# Shaping a nanobody against a Bacteroides dehydratase

The target is beta-hydroxyacyl-ACP dehydratase from Bacteroides: MGDGSAVFHVALLPDCAVYRGHFPGHPVCPGVCQVEMARQCAGRLAGHPLLIRRIASCRFLTVATPEACPELDLAVTLQPAGEGTWTVTARLSDSGHTYMELKGEMGV

The starting nanobody is: EVQLVESGGGLVQPGGSLRLSCAASGFTISDYGMSWVRQAPGKGLEWIGRISRKGDTDYNPSLKSLVTISRDNSKNTLYLQMNSLRAEDTATYYCARDFYDGDPYYGDFDIWGQGTTVTVSS

The predicted pose of the binder on its target:
């Protein structure tokens, strides 16, 4: 729990307005939205909201679209780093692909 | 070595305008897509928009009427012009390298600026 891990089931909603801008005619889940999913899930694991403090690395390994991968798993690991800060790692995947890997810091 | 530095934030009154800058070093800005994102206090990340390698822009539909993204390749700098600012536009604004343009296997957001804070308050 304190330096715990969890796996969250997340969905890409095809009707989200962001897809009209990213990209017209070719819906692609923005990397920012994938990082935001990680922030929300990390907060659930921590038991309180967390805010992004720093993104150390974030790789987008496979293009995520609401059509091709409507349901994904988000694996999150938190490690306390002192001063109300956690080191966070996250991986967004399904059975066939890894879509995102994130390493960063979050806090209150 | 590879770095993005945002600037131009500050306090602005409702209805005002502000232009943010994002100076890139260690890479040529026109070789990549670039995005602006923001994070309001206590809120999540929100994608603002992007500019492609060719100079085409795409925007979050909820913000399209309020923002314009541009770049100056001779200064290796990305800009975000914001108009008609509201209290809800108070946020830390970040620029990020957006590699989706022309390469479907790679989106690298490991190059993010430290952010510049805009406060919209009377």
């Amino acid at each position: 729990m304190g330096d715990g891990s969890a796996v969250f089931h997340v969905a890409l909603l095809p009707d989200c307005a962001v897809y009209r801008g990213h990209f017209p005619g070719h819906p692609v889940c923005p990397g920012v939205c994938q990082v935001e999913m990680a922030r929300q899930c990390a907060g659930r694991l921590a038991g309180h909201p967390l805010l992004i403090r720093r993104i150390a690395s974030c790789r987008f390994l496979t293009v995520a679209t609401p059509e091709a991968c409507p349901e994904l798993d988000l694996a999150v690991t938190l490690q306390p780093a002192g001063e109300g800060t956690w080191t966070v790692t996250a991986r967004l995947s399904d059975s066939g692909h890894t879509y995102m890997e994130l390493k960063g810091e979050m806090g209150v | 070595e590879v770095q993005l530095v945002e600037s131009g934030g500050g306090l602005v009154q409702p209805g005002g305008s502000l232009r943010l800058s994002c100076a890139a070093s260690g890479f040529t800005i026109s070789d990549y897509g670039m995005s602006w994102v923001r994070q309001a206090p206590g809120k999540g990340l929100e994608w603002i928009g992007r500019i492609s390698r060719k100079g085409d822009t795409d925007y979050n539909p909820s913000l399209k009427s309020l923002v314009t993204i541009s770049r100056d390749n001779s200064k290796n700098t990305l800009y975000l012009q914001m108009n008609s600012l509201r209290a809800e536009d108070t946020a830390t604004y970040y620029c990020a390298r957006d590699f989706y343009d022309g390469d479907p296997y790679y989106g690298d957001f490991d190059i993010w600026g430290q952010g510049t804070t805009v406060t919209v308050s009377s």

At the outset, the binder's framework makes most of the contact with a largely hydrophobic site. Binder V37, Q39, L45, W47 and W112 cover target V18, H22, V32, V35, I52 and I55, while F109 in CDR3 meets target G31 and V32. Numbering is sequential along each chain, with no antibody scheme.

Every structure and outcome here is computed, and none is measured. Each trial alters the parent sequence, meaning the best design so far.

## 1. Y100F and D103P

In CDR3, Y100 grazes target F60 and D103 has no steady partner. What if we remove a hydroxyl and introduce a proline?

The pair is expected to hurt, and the binder can no longer be placed reliably. The lost hydroxyl or a stiffer loop could be responsible.

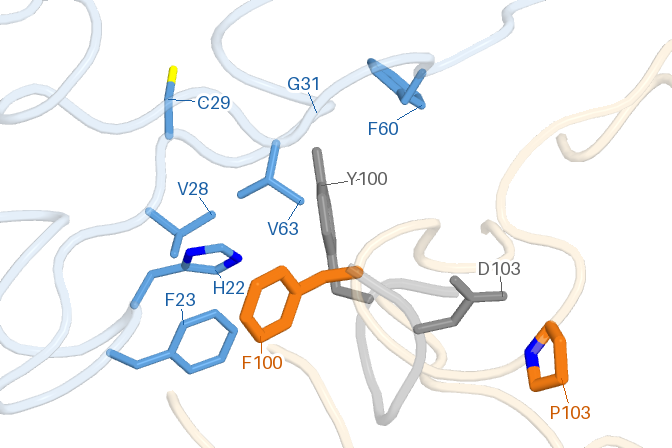
Y100F and D103P near target F23, V28 and F60, with old side chains gray, new ones orange and target residues blue. The close-ups each come from a single predicted structure, whose polar contacts are dashed; some don't hold up in repeat predictions, and the text doesn't count them.

## 2. Y100W and G107L

Both CDR3 residues only brush target F60. How does extra bulk fare?

Predicted affinity is lower, with no dependable pose. The larger side chains may not fit this loop arrangement.

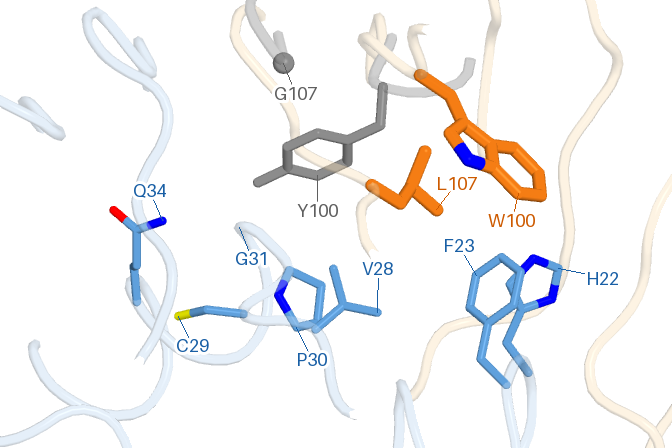
Y100W and G107L near target H22, F23, V28 and G31.

## 3. D110M

D110, in CDR3, lightly touches target strand residues S57 and C58. What does methionine do here?

The modelled interface improves, and D110M enters the parent sequence. The pose shifts: M110 rests against target G31 and F60 and forms a backbone-to-backbone hydrogen bond with target C58. Binder P61, F99 and Y100 gain target R20, F60 and V28 respectively, while binder F109 leaves target G31. A flexible, nonpolar side chain is probably easier to bury here than a charge.

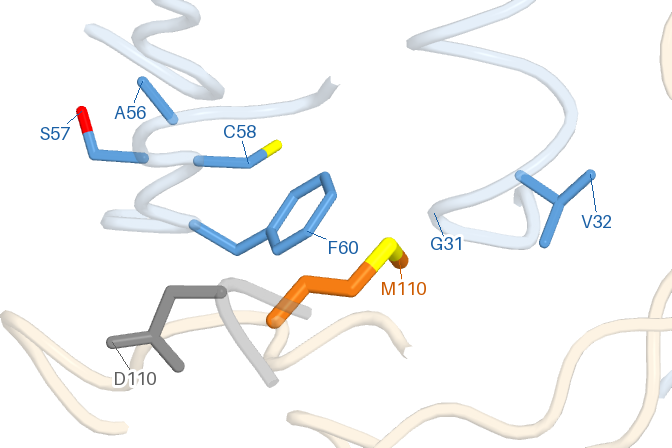
D110M beside target G31, C58 and F60.

## 4. F99L and Y105K

In CDR3, F99 lies against target G31 and F60, and Y105 skims target L61. Can leucine and lysine replace these rings?

Together they are predicted to impair binding. L99 keeps target F60 but loses G31, and K105 finds no stable partner. Leucine may cover the patch less fully, though neither change is tested alone.

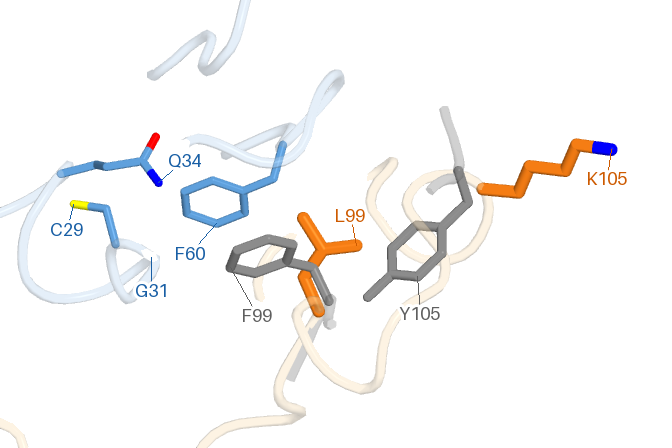
F99L and Y105K, with target G31, Q34 and F60.

## 5. F109V

Binder F109 now leans on target S57 and R59. Does its ring matter?

Predicted affinity is about the same, so the parent sequence stays. V109 still reaches target R59, suggesting that a smaller side chain suffices.

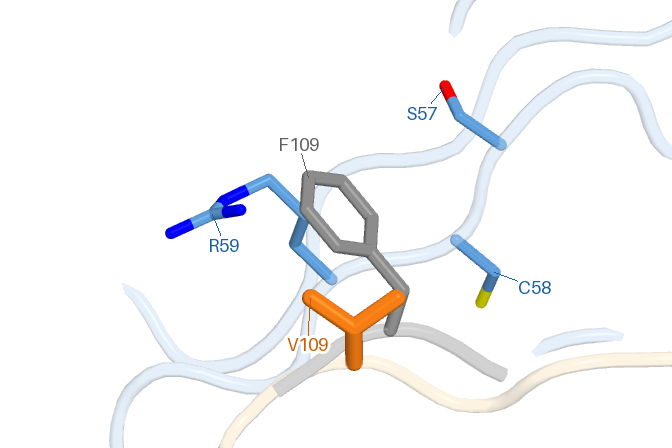
F109V beside target S57, C58 and R59.

## 6. Y100L and M110D

Binder Y100 contacts target F23, V28 and V63, while M110 engages target G31, C58 and F60. What follows from leucine at one and aspartate at the other?

The modelled interface deteriorates sharply, leaving no trustworthy pose. Undoing trial 3 probably contributes, and Y100L may add to the cost.

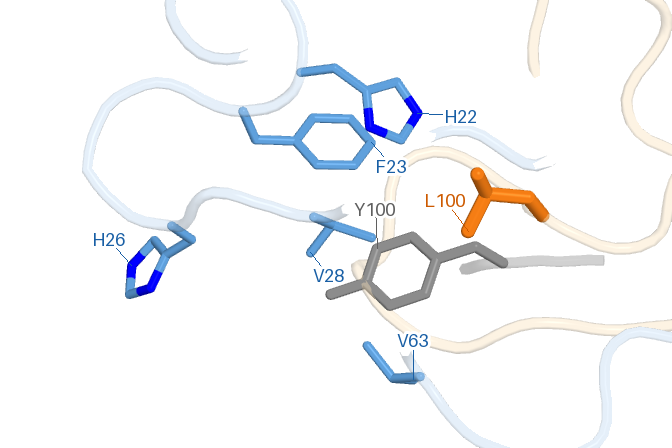
Y100L among target F23, V28 and V63.

## 7. D58L and F99D

D58 in CDR2 touches target F23, and binder F99 covers target G31 and F60. Suppose we remove one negative charge and add another?

Predicted affinity is far lower, and the binder's placement becomes uncertain. Aspartate seems poorly suited to the nonpolar patch at target F60, although D58L could also matter.

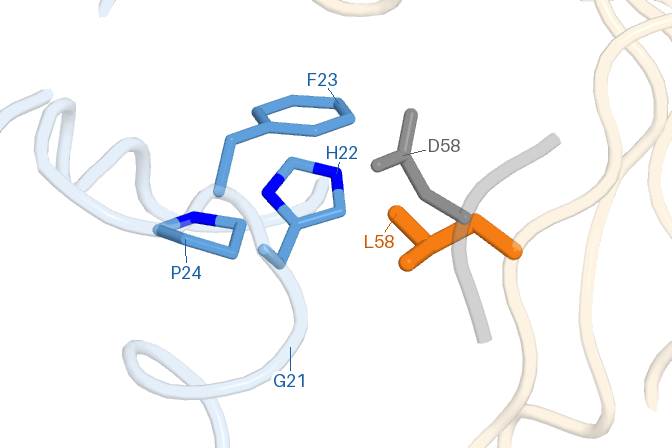
D58L near target G21, H22, F23 and P24.

## 8. Y105L and G107F

Binder Y105 grazes target L61, and G107 grazes target R59 and F60. How do two hydrophobic replacements fare along this strand?

They are expected to hurt badly, and no reliable pose emerges. Perhaps the loop needs glycine's small size or flexibility at 107.

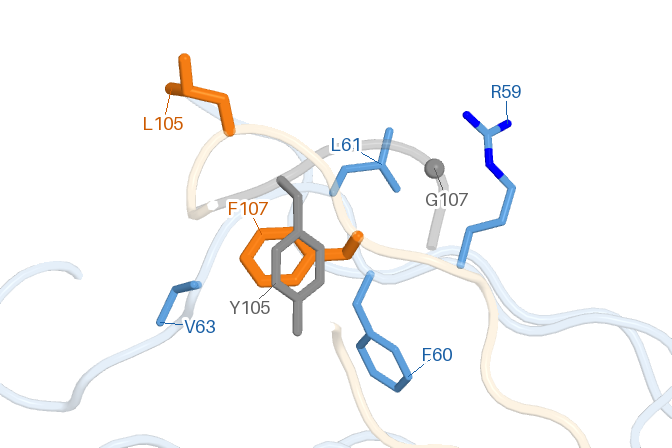
G107F and Y105L laid onto the earlier design's pose, beside target R59, F60 and L61.

## 9. F99L and Y100K

Binder F99 meets target G31 and F60, and Y100 meets target F23, V28 and V63. What happens without these neighbouring rings?

The modelled interface deteriorates. L99 retains only target F60, and K100 makes no lasting contact. The loss of nonpolar coverage is a likely cause.

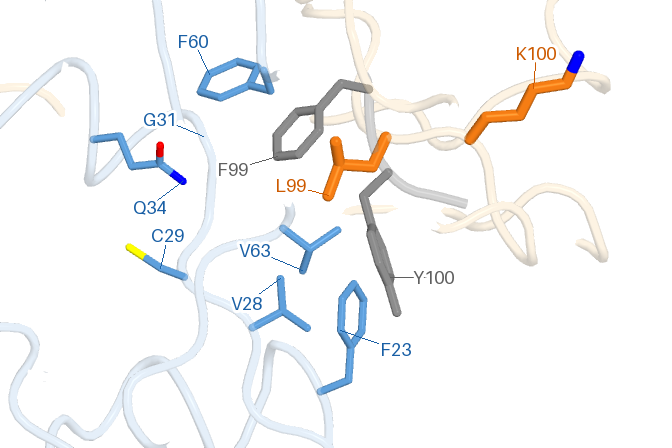
F99L and Y100K facing target F23, V28, G31 and F60.

## 10. F99K

Can lysine's long chain stand in for binder F99 against target G31 and F60?

This change is predicted to impair binding, and the pose is unresolved. Here the cost belongs to position 99 alone, plausibly because a charge replaces a ring on a nonpolar surface.

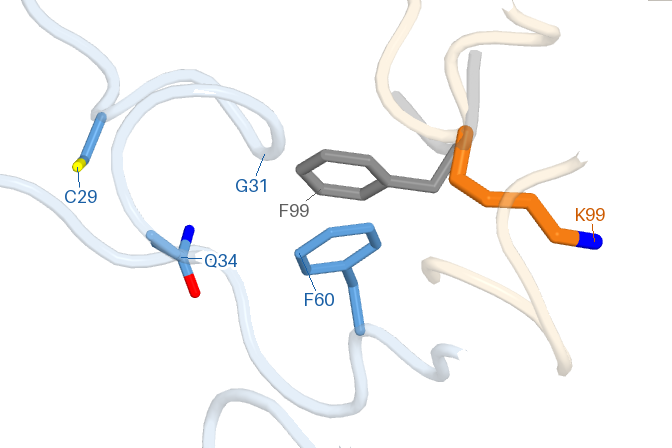
F99K near target G31, Q34 and F60.

## 11. Y100I and F109Y

Binder Y100 sits against target F23, V28 and V63, and F109 against target S57 and R59. What do isoleucine and tyrosine offer?

Predicted affinity hardly moves, and neither change is kept. Y109 preserves both contacts, while I100 only brushes target H22, V28 and C29. The contacts do not explain why this thinner packing is tolerated.

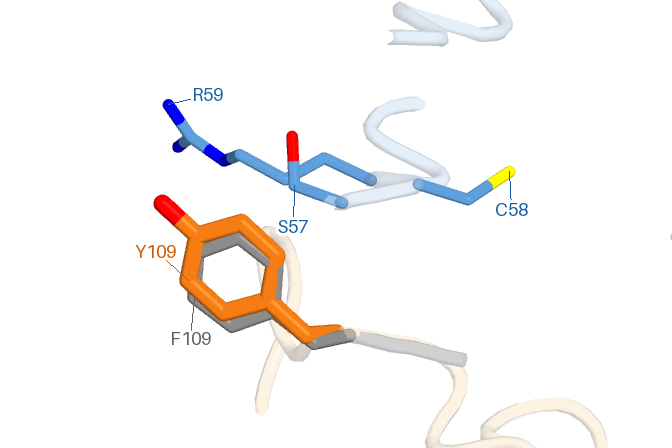
F109Y alongside target S57, C58 and R59.

## 12. Y59F and P104L

Y59 in CDR2 just reaches target G21, as P104 in CDR3 does target V63. What comes of changing these peripheral residues?

The pair is expected to help, and both join the parent sequence. F59 still skims target G21, and L104 has no steady contact, but binder Y105 gains hydrogen bonds to the backbone of target F60 and L61. Removing proline may let the loop settle differently, though the credit cannot be divided.

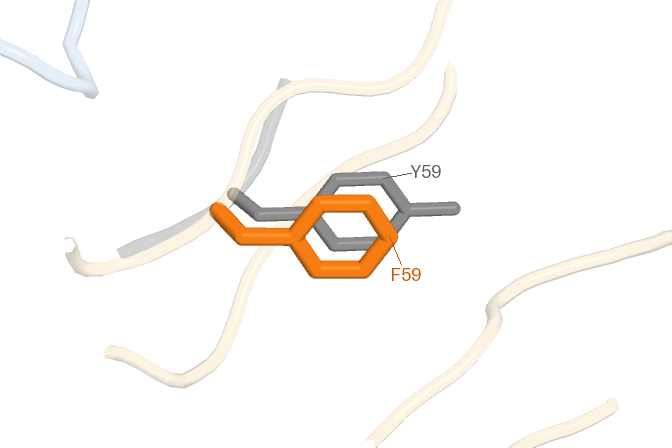
Y59F, with no target residue close enough to draw.

## 13. R50Y and G107I

R50 in CDR2 rests on target F23, and binder G107 lightly touches target F60. How are tyrosine and isoleucine received?

Predicted affinity is much lower. Y50 keeps target F23 and I107 reaches target L61, but binder Y105 loses its hydrogen bond to target F60. Bulk at 107 may displace the loop, consistent with trials 2 and 8, although each includes a second change.

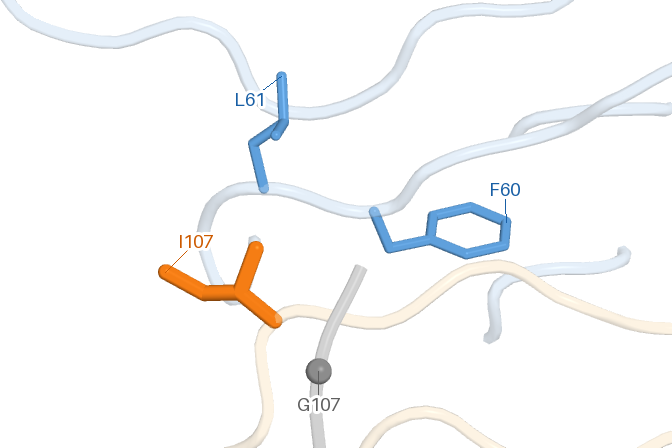
G107I beside target F60 and L61.

## 14. G102W

G102 in CDR3 uses its backbone to hydrogen-bond with target H26. What does tryptophan bring?

It is predicted to impair binding. W102 finds no regular partner. Binder Y100 gains target H22 and P30 but loses V63 and its own hydrogen bond to H26, and binder Y105 loses its bond to target F60. The large ring probably rearranges the loop.

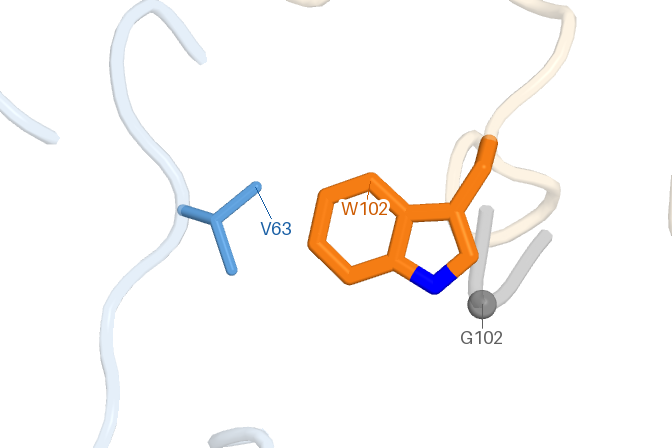
G102W near target V63, with the old binder laid onto the new pose.

## 15. R50I and Y105L

Binder R50 contacts target F23, while Y105 lies on target F60 and hydrogen-bonds to the backbone there and at L61. What if both become aliphatic?

Predicted affinity is higher, and the parent sequence takes both changes. I50 keeps target F23, which binder D58 also regains, while L105 has no consistent contact. Isoleucine may suit that ring better than arginine does, but the contacts leave unclear why losing the hydrogen bonds is affordable.

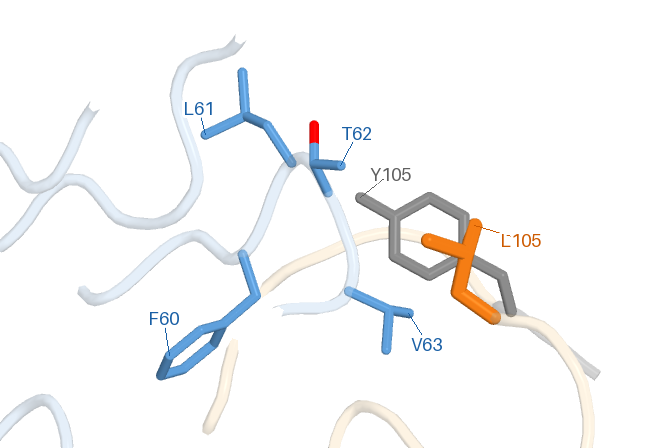
Y105L near target F60, L61 and V63.

## 16. F99S

Binder F99 still covers target G31 and F60. Will a small polar residue serve?

Serine is expected to hurt. S99 touches target F60 but loses G31, while binder L105 picks up target F60 and L61. As with leucine, the ring's space is probably underfilled.

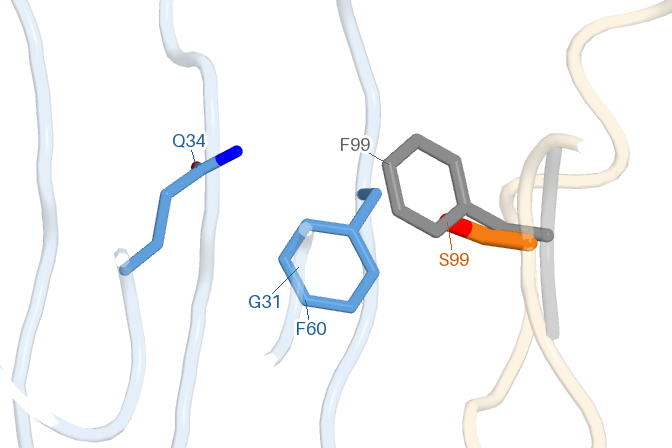
F99S facing target G31, Q34 and F60.

## 17. Y100T and G102L

Binder Y100 nestles among target F23, H26, V28 and V63, hydrogen-bonding to H26, and G102 grazes target F23 and H26. What if one shrinks and the other grows?

The modelled interface deteriorates greatly. T100 only skims target F23, and L102 holds nothing steadily. Lost packing and a distorted loop may both contribute.

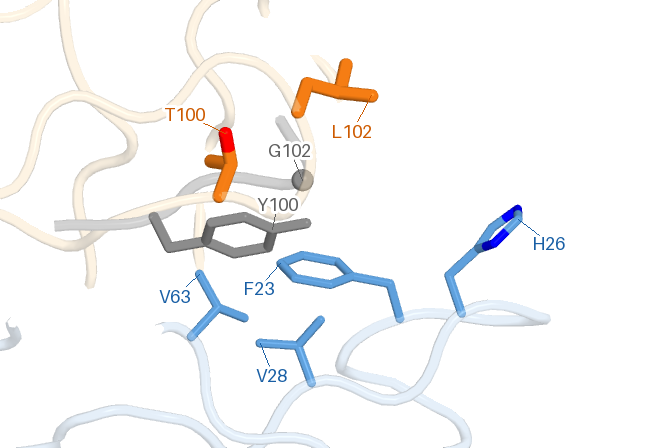
Y100T and G102L near target F23, H26, V28 and V63.

## 18. Y100K and F109L

Binder Y100 occupies that same patch, and F109 touches target R59. How do lysine and leucine compare?

They are predicted to impair binding severely. L109 keeps target R59, but K100 has no stable contact, and binder D58 loses target F23. Since position 109 tolerates other replacements, lysine is the likelier cause.

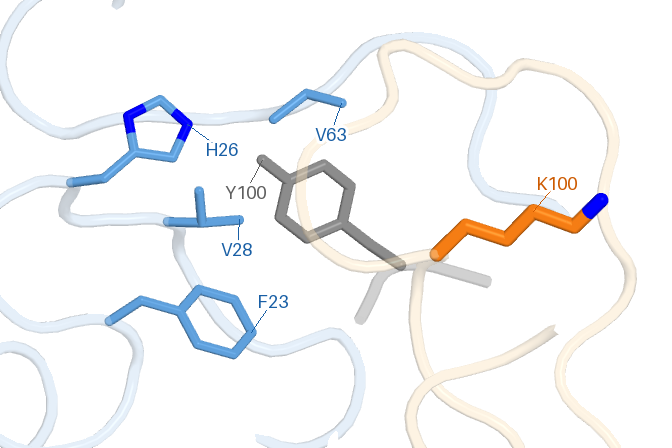
Y100K near target F23, H26, V28 and V63.

## 19. D58S and F99S

Binder D58 leans on target F23, and F99 on target G31 and F60. What do two serines give?

Predicted affinity is essentially unchanged, and the parent sequence stands. S58 hydrogen-bonds to the backbone of target G21, while binder S99 and M110 both lose target G31. Because F99S alone is expected to hurt, D58S appears to compensate, perhaps through that new bond.

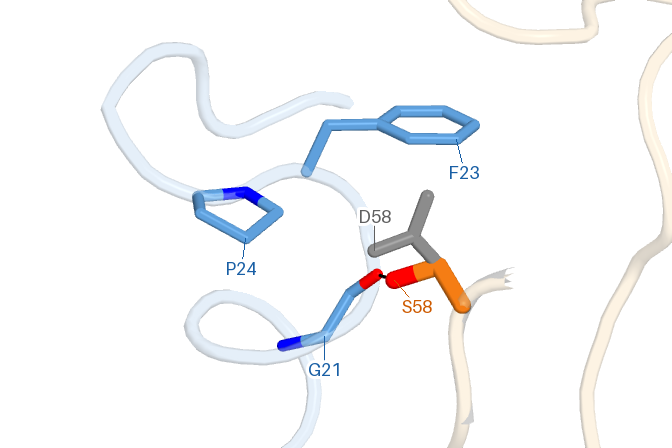
D58S beside target G21, F23 and P24.

## What the predictions favor

The best design carries R50I, Y59F, P104L, Y105L and D110M: EVQLVESGGGLVQPGGSLRLSCAASGFTISDYGMSWVRQAPGKGLEWIGIISRKGDTDFNPSLKSLVTISRDNSKNTLYLQMNSLRAEDTATYYCARDFYDGDLLYGDFMIWGQGTTVTVSS

Its predicted binding is far better than the starting design's, with moderate confidence in the modelled interface.

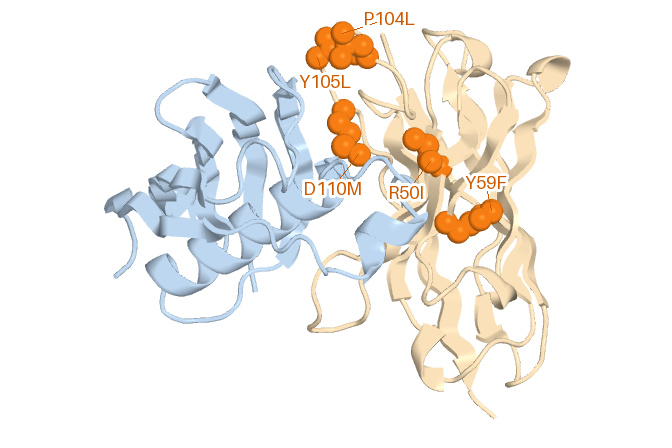
The final complex, with the target pale blue, the binder pale orange and side chains that differ from the start as orange spheres.

The predictions favor a broad nonpolar face. Binder framework residues V37, L45, W47 and W112 cover the region around target V32, and binder I50 and D58 meet target F23. CDR3 follows the target strand: binder D108 and M110 pair their backbones with target F60 and C58, and D108 forms a salt bridge with target R59.

The clearest preferences in the binder are methionine over aspartate at 110 and phenylalanine at 99, both against target G31 and F60. Tyrosine at binder position 100 combines packing with a hydrogen bond to target H26, although isoleucine is tolerated alongside F109Y. Binder position 109 is more permissive.

The predictions argue against charges at binder positions 99, 100 and 110, and against bulk in place of binder G102 or G107, though the evidence at 100 and 107 comes only from paired changes.